User: A methionine on a strand of my target, an OmpA-like domain-containing protein from Alphaproteobacteria, lies between the helix and a strand of a 66-residue minibinder. How is this interface built?

Target sequence: MDRRAIVDIIAERLEQILPCYSLGSRARWSDKCNSGLAVIEALQIEGHTDADGSAFNNMVLSTARANSTFAAMTDREPGLIDHLNFRNQPVISVAGYGEMRPVAPNDSPEDKATNRRMDLRIIMYVPRQTEEIERIREKLSAGLSGEQP

Starting binder: MITYEESIEMHEELLDELRDIQDSLEGYPIRVEFEPSEDDDLPPTLEIYIIIYDPDGEEEEEEEEE

The predicted pose of the binder on its target:
């Protein structure tokens, strides 16, 4: 399976999942799909490289990877840019980290392959108090919750 | 007050959906990470990662298919 096909599958599955966990025009919450009342805060597409080459070139490369992944995902599923968090902000964004966040030593081809990665970082909105849960339920139930005065 | 365990329980359905993505991709890891704040002034966080290794493909070490 090539890498573009993997990205396309991920985009498709996320667009099937996110309507039940997000706000905005594409929200489609139900108790069946999200009884826990979870709400996404952010989806960040993070590019990472190994340590070969210059730090500047790796920053450019990782950022380009994140942008290309974003473009591929939104080409496959245009609705991904319409999911909103609790503040009515689109959840999706991109970032490049170059070689600065390794998860393995850069000593072997296997380590370098592990560091050459895209992380799709899904950050959840976590309520602090029980009263927030009722507001979350009300907003999810209303469909377009973020526009209520 | 929402506890750590309650926060994890709220997200179990989402975690299952994300693990299904990993299963459909055969061997690409998905990592669930929950990193609550230990400071009273910061809200707890829950982050879930879907990791795509070696996104360029041709440099993915074809020898790993042994």
């Amino acid at each position: 399976m090539d890498r573009r096909a993997i990205v396309d599958i991920i985009a498709e599955r996320l667009e099937q999942i996110l309507p039940c966990y997000s706000l905005g025009s594409r929200a489609r919450w139900s108790d069946k799909c999200n009884s826990g009342l979870a709400v996404i805060e952010a989806l960040q597409i993070e590019g990472h490289t190994d340590a070969d080459g210059s730090a500047f070139n790796n920053m450019v490369l990782s950022t380009a990877r994140a942008n290309s992944t974003f473009a591929a995902m939104t080409d496959r599923e245009p609705g991904l840019i319409d999911h909103l968090n609790f503040r009515n902000q689109p959840v999706i964004s991109v970032a490049g980290y170059g070689e600065m966040r390794p998860v393995a030593p850069n000593d072997s081809p296997e380590d370098k392959a592990t560091n050459r990665r895209m992380d799709l970082r899904i950050i959840m909105y976590v309520p602090r108090q029980t009263e927030e849960i009722e507001r979350i339920r009300e907003k999810l139930s209303a469909g377009l919750s973020g526009e209520q005065p | 007050m929402i506890t750590y365990e309650e926060s994890i329980e709220m997200h179990e359905e989402l975690l299952d959906e994300l693990r299904d993505i990993q299963d459909s991709l055969e061997g690409y890891p998905i990592r669930v990470e929950f990193e609550p704040s230990e400071d009273d002034d910061l809200p707890p966080t829950l982050e879930i990662y879907i990791i795509i290794y070696d996104p360029d493909g041709e440099e993915e070490e074809e020898e790993e298919e042994e």

Model: That is the target's Met124. Binder strand 2 pairs backbone to backbone with the target strand running from Met118 to Met124, binder helix 1 lies alongside, and the binder's N-terminus rests on target residues Pro127 to Ile133. Every structure and binding outcome here is computed, not measured.

User: What happens with L25V and I48Q?

Model: The pair is predicted to be tolerated, ranking about level with the start, which stays the best design so far. In helix 1, the shorter Val25 keeps target Ile9 but trades Ile10 for Ile6. Binder Gln48 still pairs with target Ile122, since backbone hydrogen bonds need no particular side chain.

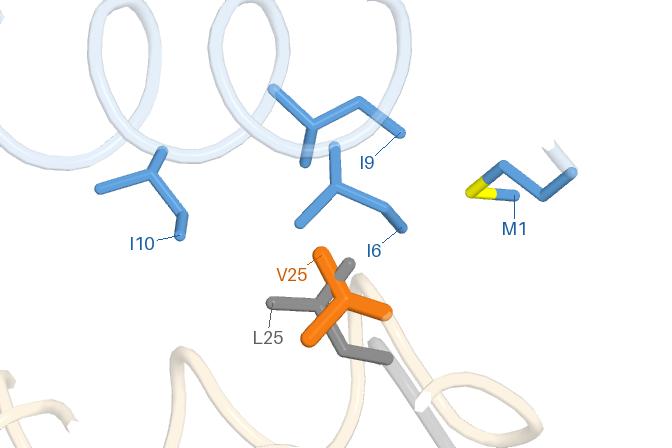
L25V near target Ile6, Ile9 and Ile10, with the old side chain gray, the new one orange and target residues blue. Only one of the repeated predictions is pictured each time, with dashes for its possible hydrogen bonds; only those that persist from model to model count as bonds in the text.

User: And L46I with E59D?

Model: Together they are predicted to boost binding greatly, and both carry forward. In strand 2, Ile46 pairs with target Met124 and packs against Met124 and Val126, just as leucine does. Binder Asp59, in a loop, only grazes target Arg116, where glutamate has no stable contact. The contacts don't explain so large a gain. Isoleucine's branched shape may steady the strand, but neither edit can be credited alone.

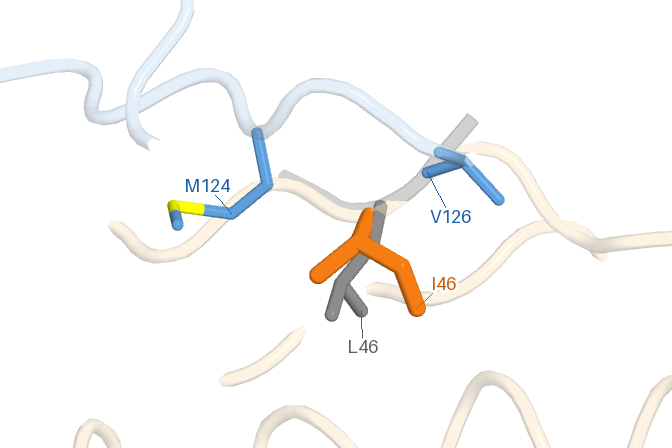
L46I beside target Met124 and Val126.

User: What does E63D do on top of that?

Model: It is predicted to be tolerated, changing little, and is not kept. Glu63, in the binder's acidic tail, brushes target Leu61, while aspartate makes no lasting contact, so there seems little to gain or lose.

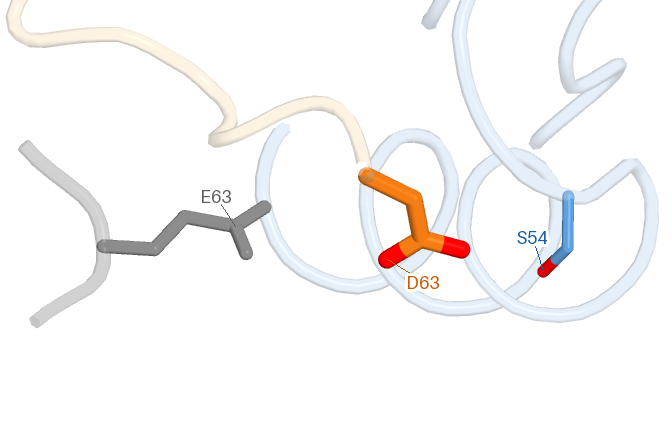
E63D and target Ser54, with the old binder overlaid on the new pose.

User: How about I2K and E47V?

Model: This design is predicted to bind far worse. Binder Ile2 nestles against target Pro127, Gln129, Thr130 and Ile133 and forms a backbone hydrogen bond with Arg128; charged Lys2 holds none of these. In strand 2, Val47 still touches target Ile123 and rests on Arg121, but cannot make glutamate's salt bridge with that arginine. Either loss could contribute.

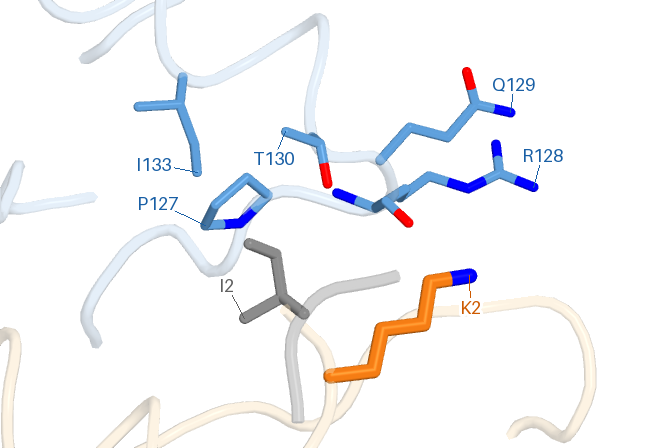
I2K near target Pro127, Arg128, Gln129, Thr130 and Ile133.

User: What about E47L alone?

Model: It is predicted to diminish binding. Binder Leu47 packs against target Arg121 and Ile123, but the salt bridge is gone. With no other edit present, this suggests that hydrophobic contact is a poor substitute for a negative charge facing Arg121.

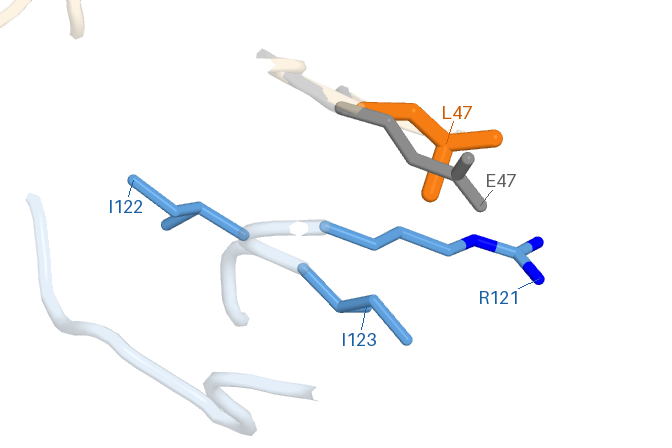
E47L beside target Arg121, Ile122 and Ile123.

User: How do I46D and D54E fare?

Model: They are computed to be strongly unfavorable. Binder Asp46 keeps its contacts with target Met124 and Val126, but placing a charge against those nonpolar side chains is probably costly. In the loop after strand 2, Glu54 preserves aspartate's salt bridge to target Arg3 and backbone bond to Arg116, while its packing shifts from Arg3 to Arg116. Binder Ile2 also slips off target Gln129, Thr130 and Ile133. Position 46 is the likelier cause, though it isn't isolated here.

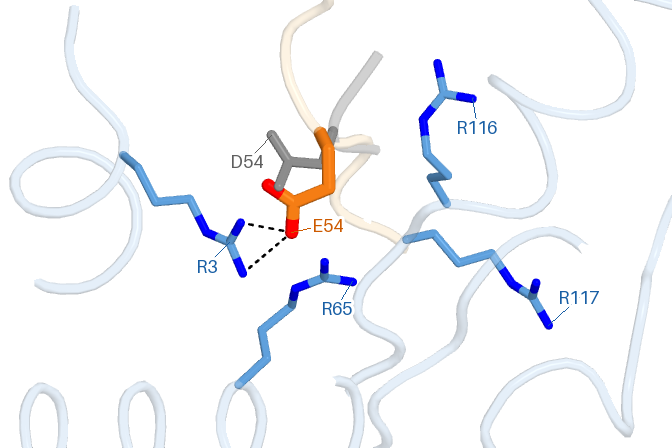
D54E among target Arg3, Arg65, Arg116 and Arg117.

User: And I52F?

Model: The prediction is that it binds worse. Like isoleucine, Phe52 in strand 2 pairs with target Met118 and touches Ile10, and its ring also packs on Val7, Met118 and Leu120. However, binder Glu17 loses its salt bridge to target Arg13, and binder Ile50 leaves target Ile10. The ring may wedge its neighbors out of place.

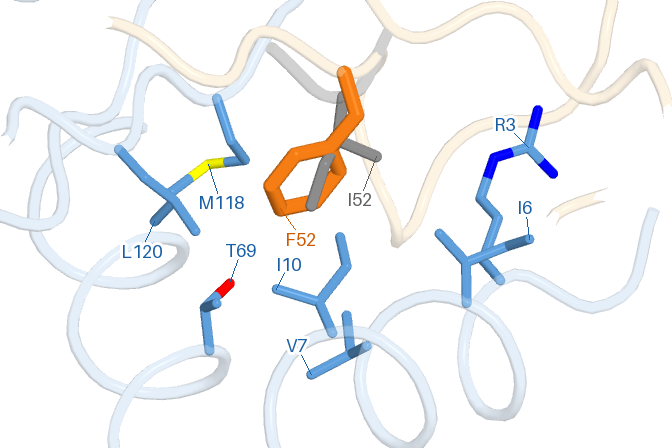
I52F among target Val7, Ile10, Met118 and Leu120.

User: What comes of P55Y?

Model: It is predicted to be advantageous, and joins L46I and E59D in the best design so far. The binder's loop proline only skims target Ala113 and Arg116, whereas Tyr55 lies against Arg3, Arg117 and Met118. An aromatic ring suits methionine and the long stems of arginines, which may explain the gain. Binder Ile30 and Ile52 also pick up target Ile10 and Ile6, respectively, and binder Asp54 adds a backbone bond to target Ala113.

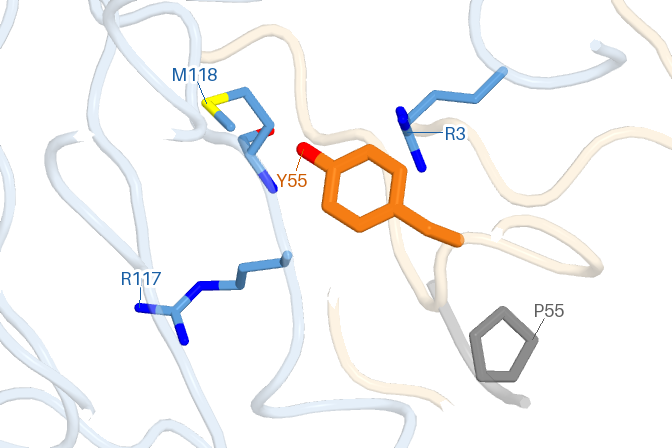
P55Y with target Arg3, Arg117 and Met118, the old binder overlaid on the new pose.

User: What about M1H with H11N?

Model: The combination is computed to be unfavorable. Binder Met1 hydrogen-bonds through its backbone to target Thr130, while His1 merely brushes that loop and helix junction. In helix 1, the smaller Asn11 keeps target Met124 but loses Ala38. Both edits give something up, and their effects can't be separated.

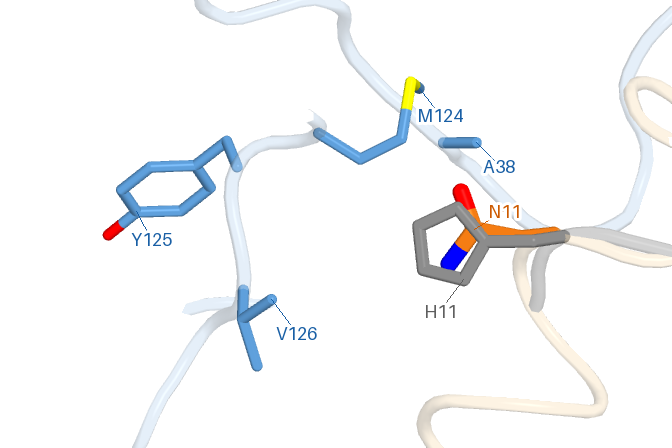
H11N near target Ala38, Met124, Tyr125 and Val126.

User: And I46G?

Model: It is predicted to be severely damaging. Binder Gly46 loses the backbone pairing and the packing on target Met124 and Val126, leaving only a faint touch on Met124. Binder Ile2 also lets go of target Arg128 and Gln129. Glycine is flexible and has no side chain, so this end of the strand probably loosens, taking the N-terminus with it.

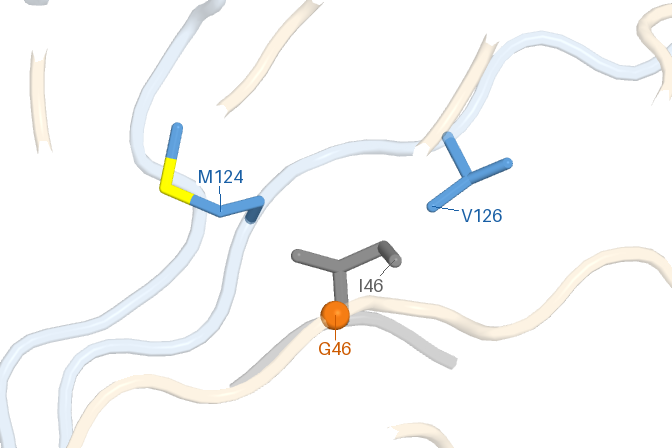
I46G beside target Met124 and Val126.

User: How does M1H do with I48L?

Model: This pair is predicted to diminish binding. Binder His1 again lacks the bond to target Thr130. Leu48 keeps the strand pairing with target Ile122 and adds packing on Ile122 and Met124, but binder Ile2, Met10 and Pro44 lose packing on target Arg128, Ile133 and Val126, respectively. M1H is suspect, since both designs carrying it fall back, but it never appears alone.

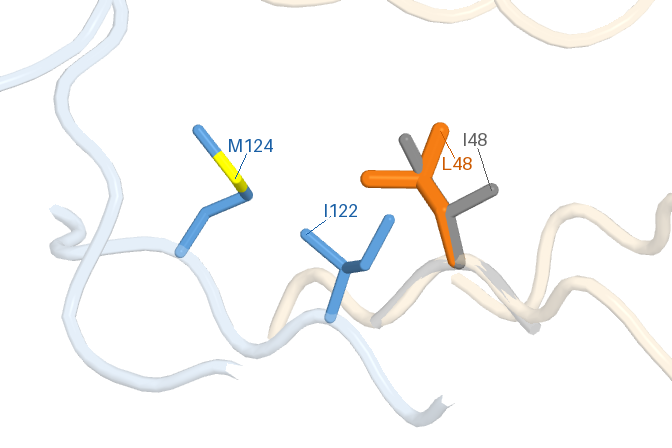
I48L beside target Ile122 and Met124.

User: What of P43Y and D54W?

Model: Predicted binding is much worse. In the loop before strand 2, Tyr43 gains a hydrogen bond to target Arg128 but gives up proline's contact with Val126, which binder Pro44 also loses. Binder Trp54 spreads over target Arg3, Val7, Arg65 and Met118, at the cost of aspartate's salt bridge to Arg116 and backbone bond to Ala113. The added bulk apparently fails to repay these losses, though either edit could be responsible.

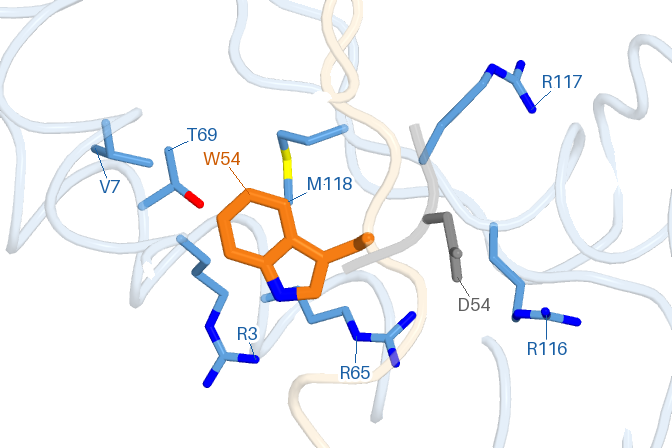
D54W among target Arg3, Val7, Arg65, Arg116 and Met118.

User: And I46L with E47K?

Model: They are predicted to be highly damaging. Binder Leu46 stays paired with target Met124 but no longer packs on Val126. Binder Lys47 replaces the salt bridge with a positive charge close to target Arg121, and contacts near the binder's N-terminus also thin out. Repulsion fits the E47L result, although the return to leucine at 46 may add to the drop.

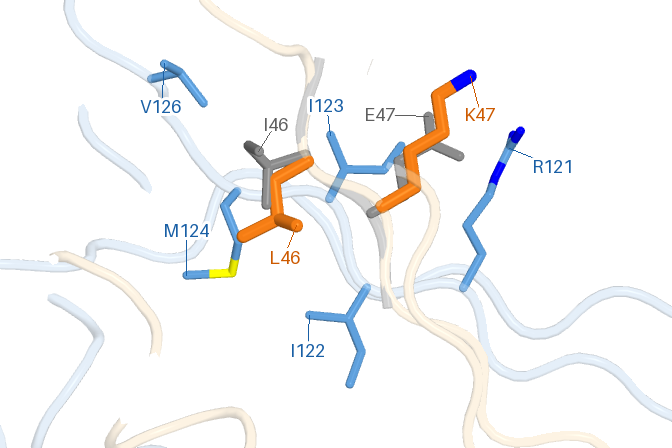
I46L and E47K along target Arg121, Ile123, Met124 and Val126.

User: What does E58R do?

Model: It is computed to be unfavorable. Glu58, in the binder's tail, has no stable target contact, but arginine brings a like charge near target Arg116. Binder Asp56 gains a salt bridge to Arg116, evidently too little to offset the likely repulsion.

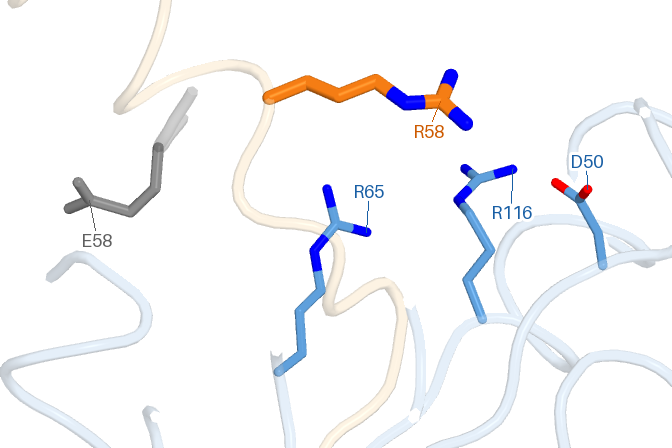
E58R with target Asp50, Arg65 and Arg116, the old binder overlaid on the new pose.

User: How about P44E?

Model: That design is predicted to bind worse. Pro44, just before strand 2, sits against target Val126, which glutamate hardly reaches. Binder Leu42 also replaces Pro43 against target Arg128, suggesting that the loop shifts without the rigid, nonpolar proline.

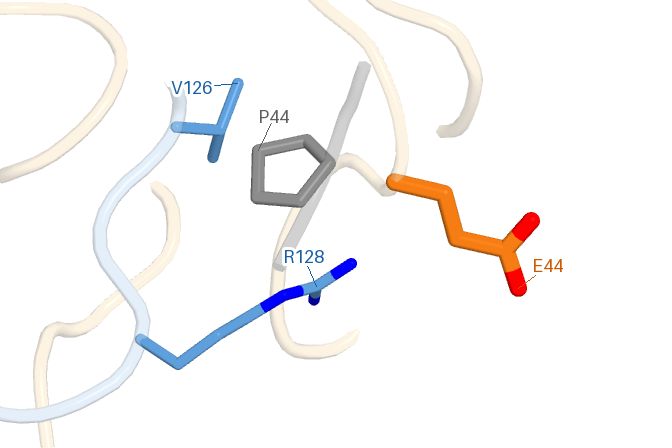
P44E near target Val126 and Arg128.

User: And L14K with E60D?

Model: These are predicted to diminish binding sharply. In helix 1, Leu14 packs between target Tyr21 and Met124, with a backbone hydrogen bond to Tyr21. Lys14 touches target Tyr21 and Cys33, but loses Met124 and that bond, and the binder's N-terminus pulls away from target Gln129 and Thr130. Neither acid at binder position 60 makes a steady contact, so a charge in this hydrophobic patch is the more plausible cause.

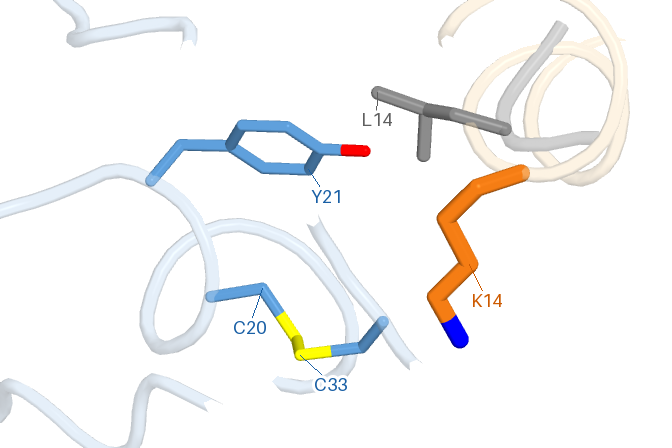
L14K with target Cys20, Tyr21 and Cys33, the old binder overlaid on the new pose.

User: Which design is best overall?

Model: The one carrying L46I, E59D and P55Y. It is predicted to bind far better than the start, with a confidently modelled interface.

Final binder: MITYEESIEMHEELLDELRDIQDSLEGYPIRVEFEPSEDDDLPPTIEIYIIIYDYDGEDEEEEEEE

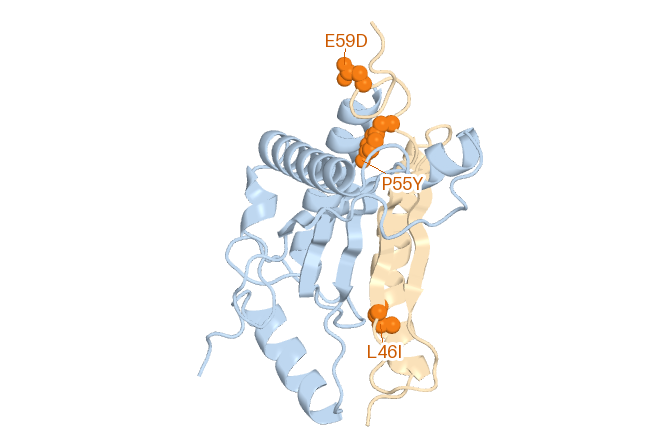
The final complex, with the target pale blue, the binder pale orange and side chains that differ from the start as orange spheres.

User: So what does this target want from a binder?

Model: The predictions favor a strand paired along target Met118 to Met124, with side chains matched to their neighbors. On the binder, that means isoleucine at 46 against target Met124 and Val126, glutamate at 47 facing Arg121, and isoleucine rather than phenylalanine at 52. Proline at 44 suits target Val126, and tyrosine at 55 suits Arg3, Arg117 and Met118. Evidence from paired edits, which is less certain, supports keeping binder Met1, Ile2, Leu14 and Asp54.

The predictions disfavor glycine at binder position 46, charges in the hydrophobic spots at 2, 14 and 46, and positive residues near target Arg116 or Arg121. Extra contact alone is not enough: the rings tried at binder positions 52 and 54 touch more of the target, yet those designs are predicted to bind worse.